Mutating a minibinder against a peptidase

The starting design is a 94-residue minibinder that sets a strand and a helix against its target, a peptidase. All structures and binding effects described here are computed, not measured.

Target sequence: MLTKNFSLSEFQSRDGSTTPDSVILNIQKLANNLQIIRDAINAPITINSGYRSPTHNKNIGGVSNSQHVLGKAADITAKGYSSSELHEIILDLIKQGKIINGGVGLYDGFVHYDVRDYSARWSFLTEKKNLN

Starting binder sequence: MNFTLIEESIEVESKTERTLPDGKILIERVVAYYVKFEDGIEKRVRLRVKQFYEGDKLVEVITELLSSELNAEELNKLSNIVDFFLDDEPMRKL

This is the structural model for those sequences.
Amino acid sequence: MLTKNFSLSEFQSRDGSTTPDSVILNIQKLANNLQIIRDAINAPITINSGYRSPTHNKNIGGVSNSQHVLGKAADITAKGYSSSELHEIILDLIKQGKIINGGVGLYDGFVHYDVRDYSARWSFLTEKKNLN
Amino acid sequence: MNFTLIEESIEVESKTERTLPDGKILIERVVAYYVKFEDGIEKRVRLRVKQFYEGDKLVEVITELLSSELNAEELNKLSNIVDFFLDDEPMRKL
Repeated sequence: MLTKNFSLSEFQSRDGSTTPDSVILNIQKLANNLQIIRDAINAPITINSGYRSPTHNKNIGGVSNSQHVLGKAADITAKGYSSSELHEIILDLIKQGKIINGGVGLYDGFVHYDVRDYSARWSFLTEKKNLN
Repeated sequence: MNFTLIEESIEVESKTERTLPDGKILIERVVAYYVKFEDGIEKRVRLRVKQFYEGDKLVEVITELLSSELNAEELNKLSNIVDFFLDDEPMRKL
């Protein structure tokens, strides 16, 4: 177990590739931050996409330097929360200094969180679409 | 649904650079990102990308969706591509 609620297998590349040791170190750092989010929402978090092997990432159209290829990113959902609600909680935890101020992307149906070395923000919800 | 991309291209519509009051450098671009699928249909996404530097070190990136011909499902798949616009090295070349 990487943390109380997250195991390494939840981050495995969808193509079943072996996770390199250097990537496991990054996944541990990511899981520590996800555990803080999990504790704050007190609800299960599902990792829809975690580590992506370079081959898998290329096959799904990702860029070669994706944070997912480094094991630093997860696309997540939380039981009982919309992506907008989860997004707001993550931003608030960053503001409080409780989790790493990395990448946060808002999508229709999930949130991307990563532990990169700089702040990155994006949203692919339109203003009117995400209210329904 | 798995949408197969066969071609992509990027056009920089505008680029500005300015020094902020706190000394950071802001490089702002409006980019048009074009994707072509197996059915031959080309679709456009327009983004505003702001990169903030302390000296030569990237310290913050903000990306705004300006317009999109992609639907929600297609935009969700764009997460696999957006890292190009969020990383310093690829954007330095534009």

On the binder's fifth strand, Val59, Val61 and Thr63 pair through backbone hydrogen bonds with target Ser119 and Arg121. On its first helix, Leu75, Val82 and Leu86 cover an aromatic patch formed by target Trp122 and Phe124. The same helix supplies polar contacts: Asn80 hydrogen-bonds to target Arg52, and Asp83 forms a salt bridge with target Arg116. Each candidate is made from the running best, initially this design, and compared with it.

Is the predicted effect of Lys77Gln + Leu86Asn on affinity positive, negative, or null? Positive, and both mutations are carried forward. Binder Lys77 only grazes target Ile60, and glutamine there has no lasting contact. Binder Asn86 keeps leucine's contact with target Trp122 and its backbone hydrogen bond to Tyr118, while adding one to Arg116. A polar residue may suit this edge of the aromatic patch, though neither mutation is tested alone.

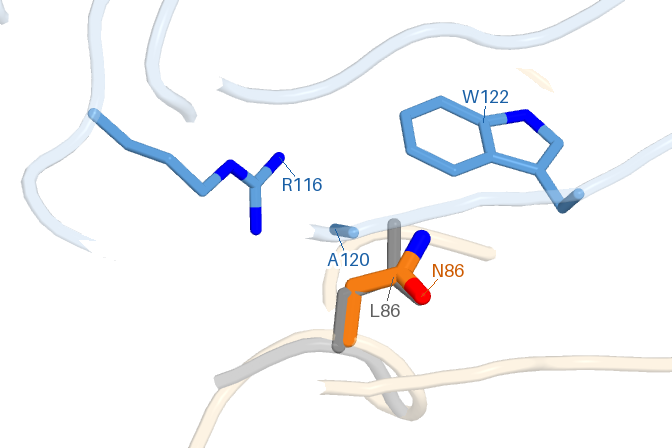
Leu86Asn beside target Arg116, Ala120 and Trp122, with the old side chain gray, the new one orange and target residues blue. These views use one predicted model apiece and draw its polar contacts as dashes; a bond that most other predictions lack is treated as absent in the text.

Does Ile81Met + Asp83Asn impair predicted binding? No; it stays about the same, and the running best stands. On the helix, position 81 gives up a faint contact with target Gly61. Binder Asn83 stops packing against target Ser66 but keeps the hydrogen bond, which an amide can make as readily as a carboxylate.

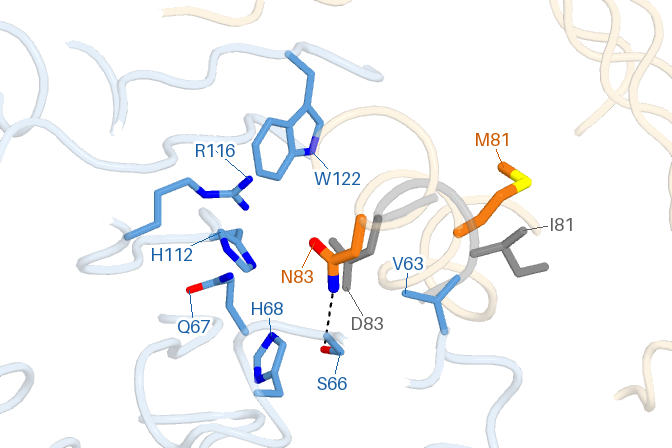
Ile81Met + Asp83Asn, with target residues including Val63, Ser66 and Arg116.

Relative to the running best, would Val82Phe be expected to raise or lower binding? Neither, most likely, so it is not kept. Both side chains reach from the helix to target Phe124. Nearby contacts are traded, with binder Thr63 meeting target Trp122 and binder Leu47 leaving Phe124, and the larger ring brings no evident net benefit.

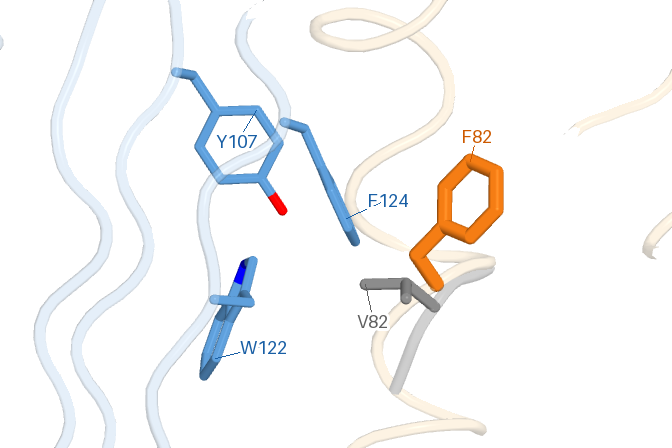
Val82Phe beside target Tyr107, Trp122 and Phe124.

Does Val61Ala weaken or strengthen modelled binding? Neither; it is about steady, and valine stays. Alanine loses the contact with target Tyr118 but still touches Ala120 and pairs with Ser119 and Arg121. This strand position probably contributes mainly through its backbone.

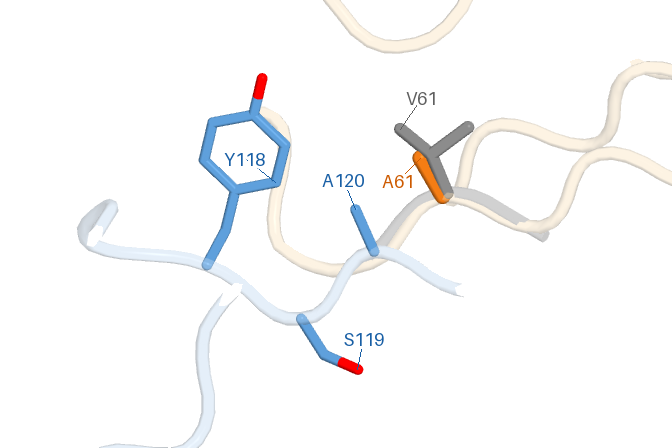
Val61Ala beside target Tyr118, Ser119 and Ala120.

Is the computed effect of Ala72Ser + Leu75Ile on affinity positive, negative, or null? Strongly positive, and this becomes the running best. Binder position 72 leaves target Asp108 and brushes Thr126, while binder Ile75 keeps target Phe124 and adds Thr126. Farther along the helix, Leu78 now meets target Phe124 and Ile81 meets target Val63. The helix seems to settle more snugly, although the credit cannot be divided between the mutations.

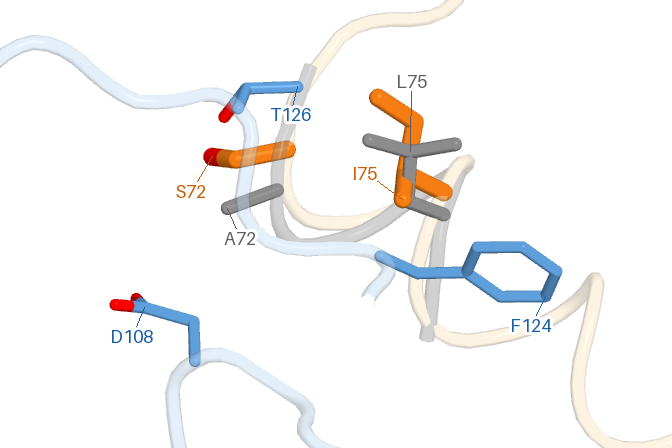
Ala72Ser + Leu75Ile beside target Asp108, Phe124 and Thr126.

Does Ile81Leu impair predicted binding? Yes, severely, and it is dropped. Leucine loses isoleucine's hold on target Val63. Binder Asn80 also loses its hydrogen bonds to the backbone of target Ile60 and Val63, and binder Leu78 leaves Phe124. Since the two side chains are equal in size, the position of the branch appears to matter against this target loop.

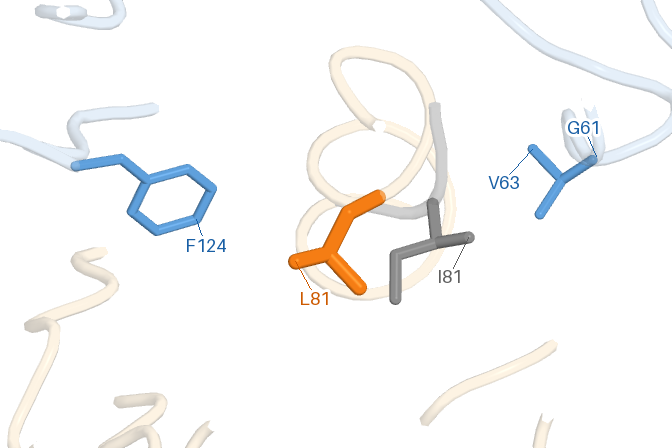
Ile81Leu beside target Gly61, Val63 and Phe124.

Would Asn80Gln + Asn86Phe be expected to raise or lower binding relative to the running best? Lower it greatly, so neither is kept. The longer binder Gln80 loses the bonds to the target backbone and only skims Arg52 and Ile60. Binder Phe86 loses target Tyr118 and Trp122, and the binder shifts its seat. Either helix mutation could be responsible.

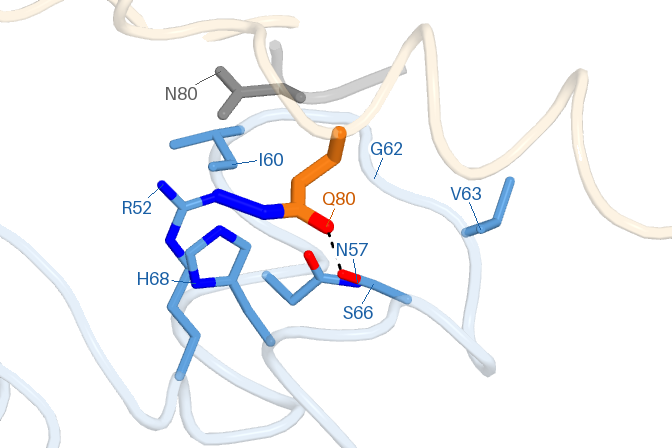
Asn80Gln, with target residues including Arg52, Ile60 and Val63.

Does Pro90Ser weaken or strengthen computed binding? It weakens it, and proline stays. Pro90, in the binder's second helix, has only a glancing contact with target Asn65, and serine has none that persists. Binder Asn80 and Ile81 both lose target Val63, so proline's rigidity may help position the preceding helix.

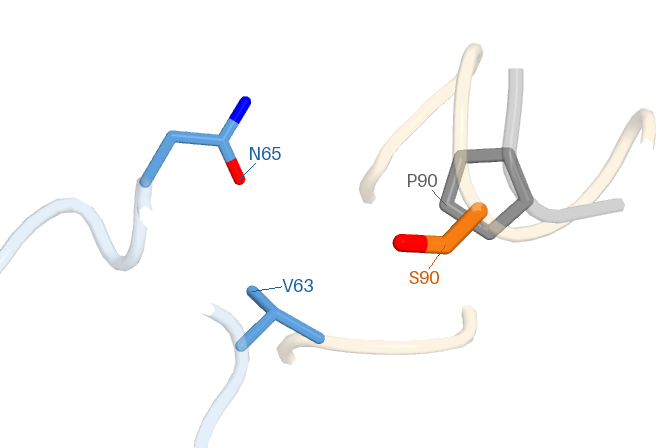
Pro90Ser beside target Val63 and Asn65.

Is the modelled effect of Asn80Trp + Asp83Asn on affinity positive, negative, or null? Strongly negative, and the pair is discarded. Binder Trp80 lies against target Arg52, Ile60 and Gly62 but forfeits the hydrogen bonds to that loop. In the running best, binder Asp83 forms a salt bridge with target Arg116 and bonds to the Gln67 backbone; asparagine reduces the bridge to a hydrogen bond and loses Gln67. The earlier tolerance of Asp83Asn casts suspicion on tryptophan, but that comparison involves no loss of a salt bridge.

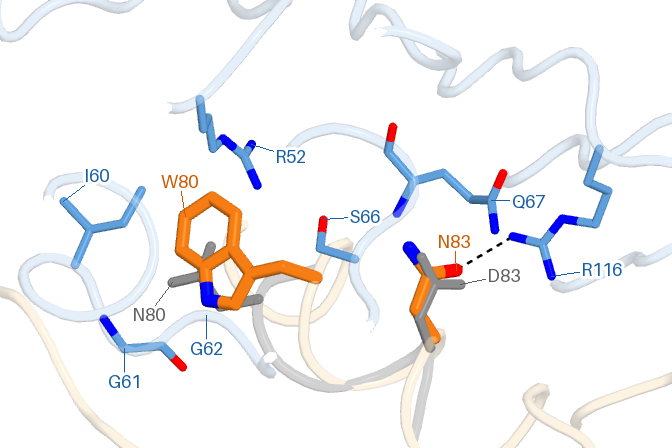
Asn80Trp + Asp83Asn, with target residues including Arg52, Ile60, Gln67 and Arg116.

Does Leu5Gln + Glu60Arg impair predicted binding? Yes, by a wide margin, and the running best is unchanged. Leu5, on the binder's first strand, rests against target Val63, whereas glutamine does not. Binder position 60 touches target Ser119 with either charge. The lost hydrophobic contact may unsettle the target loop, since binder Asn80 loses its bonds there too, but the charge reversal cannot be ruled out.

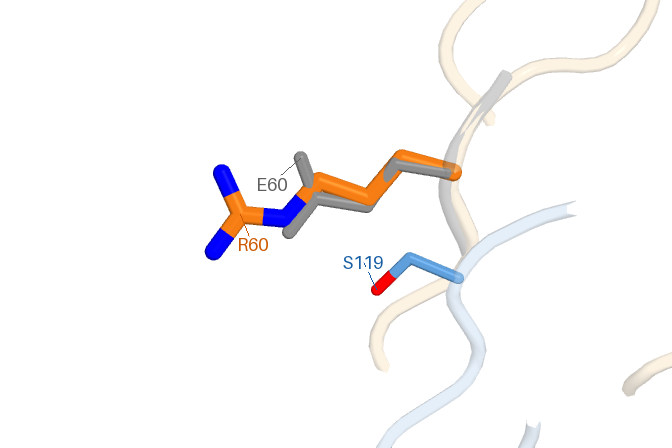
Glu60Arg beside target Ser119.

Relative to the running best, would Val49Ile + Asn80Asp be expected to raise or lower binding? Lower it, most likely, and neither is retained. Binder strand position 49 makes no stable target contact in either form. Binder Asp80 exchanges the bonds to target Ile60 and Val63 for a salt bridge with Arg52 and a hydrogen bond to Ser66. A new charge pair may not repay lost backbone bonds, though Ile49 could also disturb the binder's fold.

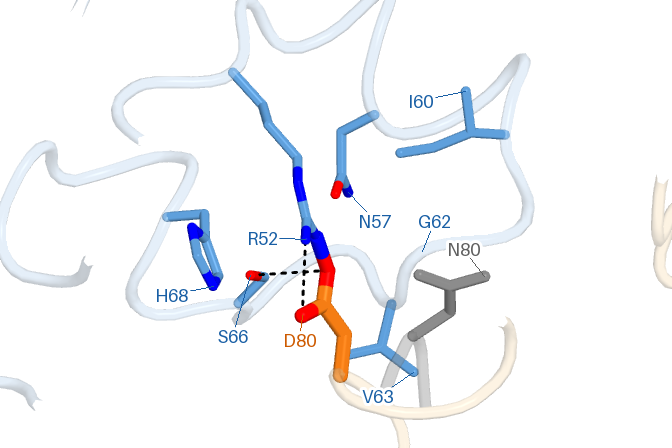
Asn80Asp, with target residues including Arg52, Ile60, Val63 and Ser66.

Does Ile41Thr weaken or strengthen modelled binding? It weakens it sharply and is set aside. Neither residue at this site on the binder's fourth strand holds a target contact, and small changes elsewhere do not explain so large a drop. A smaller, more polar side chain may support the fold less well.

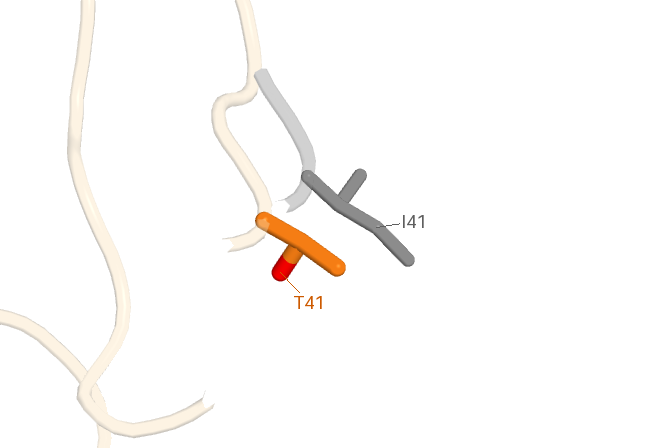
Ile41Thr, with no target residue near enough to be drawn.

Is the predicted effect of Val61Tyr + Leu78Phe on affinity positive, negative, or null? Strongly negative, so both are dropped. Binder Tyr61 preserves valine's strand contacts, but binder Phe78 loses target Phe124. The binder moves, and its Asn80 and Ile81 part from target Val63. Excess bulk at position 78 is a plausible cause, though it is not isolated.

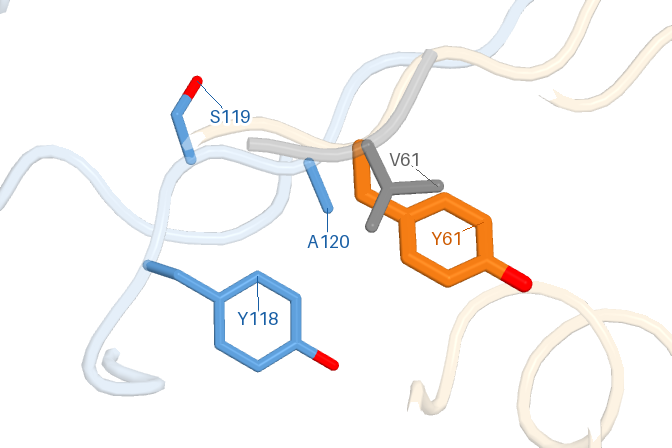
Val61Tyr beside target Tyr118, Ser119 and Ala120.

Does Leu78Ile + Asp83Leu impair computed binding? Yes, heavily, and the candidate is rejected. The binder cannot be placed reliably on the target, so its new contacts are unknown. Leucine cannot reproduce binder Asp83's salt bridge with target Arg116, and isoleucine may fit target Phe124 differently, but both explanations are inferences from chemistry.

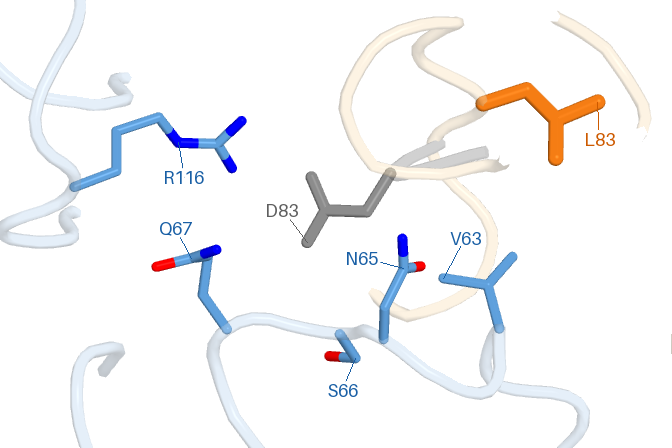
Asp83Leu, with target residues including Asn65, Ser66, Gln67 and Arg116.

Would Val59Ala be expected to raise or lower binding relative to the running best? Lower it greatly, so valine stays. The strand's backbone bond to target Ser119 survives, leaving no local explanation, although binder Asp83 loses target Asn65. Valine favors strand structure more than alanine does, which may matter here even though position 61 tolerates the same mutation.

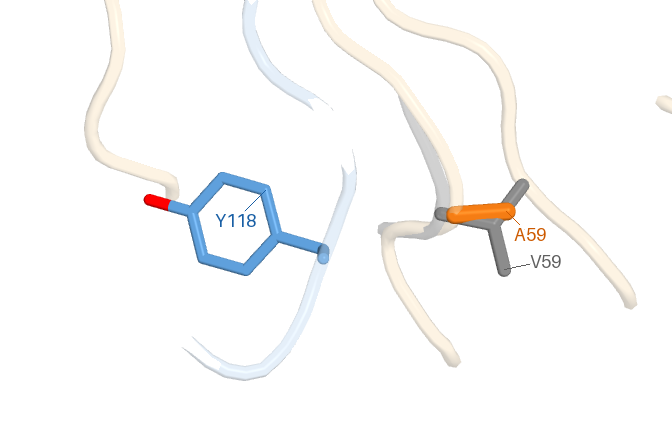
Val59Ala beside target Tyr118.

Does Leu58Trp + Phe84Gln weaken or strengthen predicted binding? It weakens it greatly, and neither is kept. Binder Trp58 still meets target Tyr118, and binder Gln84 contacts target Val63 more fully than phenylalanine does. However, binder Val59 loses its pairing with target Ser119, Asn80 its bond to target Ile60, and Ile81 its contact with target Val63. The cost seems to fall on neighbors in both strand and helix.

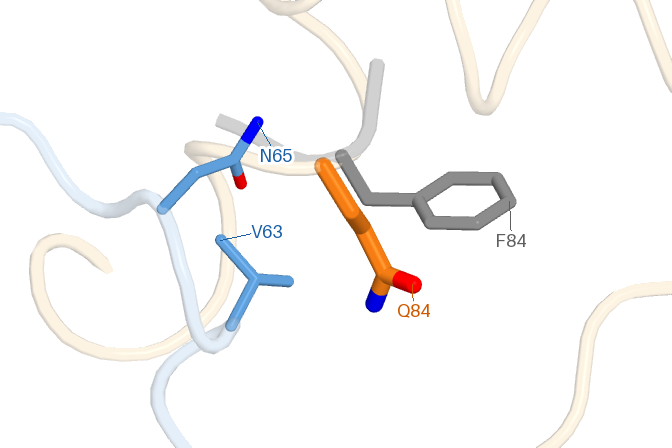
Phe84Gln beside target Val63 and Asn65.

Is the computed effect of Thr63Val on affinity positive, negative, or null? Positive, and the mutation joins the running best. This binder strand residue keeps its backbone pairing with target Arg121 and now also touches Phe124. Valine has threonine's shape with a methyl replacing the hydroxyl, which probably suits an aromatic neighbor. Elsewhere, binder Leu47 reaches target Phe124, Ser72 settles against target Thr126, and Asn2 bonds to the backbone of target Asn59.

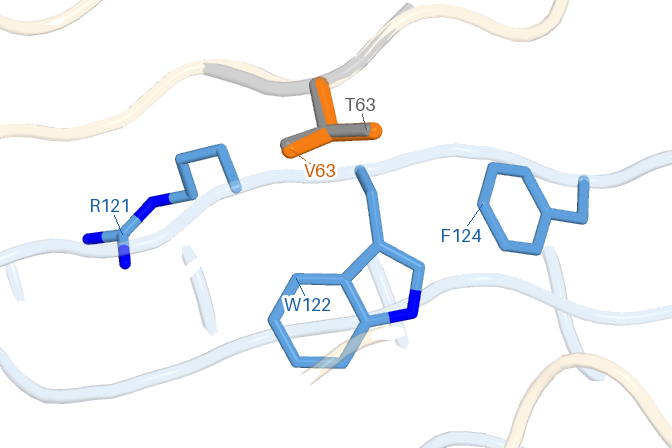
Thr63Val beside target Arg121, Trp122 and Phe124.

The overall best design carries Thr63Val + Ala72Ser + Leu75Ile + Lys77Gln + Leu86Asn. It is predicted to bind far better than the start, and its interface is modelled with confidence.

Final binder sequence: MNFTLIEESIEVESKTERTLPDGKILIERVVAYYVKFEDGIEKRVRLRVKQFYEGDKLVEVIVELLSSELNSEEINQLSNIVDFFNDDEPMRKL

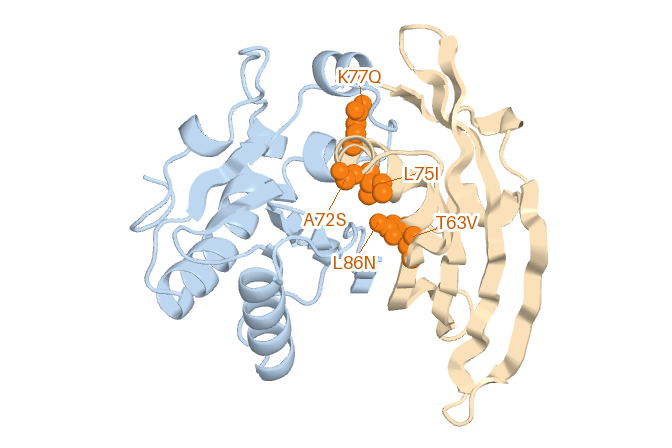
The whole final complex, with the target pale blue, the binder pale orange and side chains that differ from the start as orange spheres.

The predictions favor a binder that pairs a strand with target Ser119 and Arg121 and surrounds target Phe124 with moderately sized aliphatic side chains. Binder Val59, Val61 and Val63 provide the pairing, while binder Val63, Leu65, Ile75, Leu78 and Val82 gather around the ring. Valine at binder position 63 helps on its own, whereas Ile75 is supported only together with Ser72. Positions 61 and 82 look more forgiving, accepting alanine and phenylalanine respectively.

Along the target's loops, the predictions favor short polar side chains and an exact hydrophobic fit. Binder Asn80 bonds to the backbone of target Ile60 and Val63, Ile81 rests on target Val63, Asp83 pairs with target Arg116, and Asn86, adopted together with Gln77, meets target Tyr118 and Trp122.

The predictions disfavor leucine at binder position 81, along with the combinations that replace Asn80, Leu78 or Leu5, make position 83 hydrophobic, or join Trp58 with Gln84. They also favor keeping binder Ile41, Val59 and Pro90, whose side chains do little at the interface but may hold the binder in shape.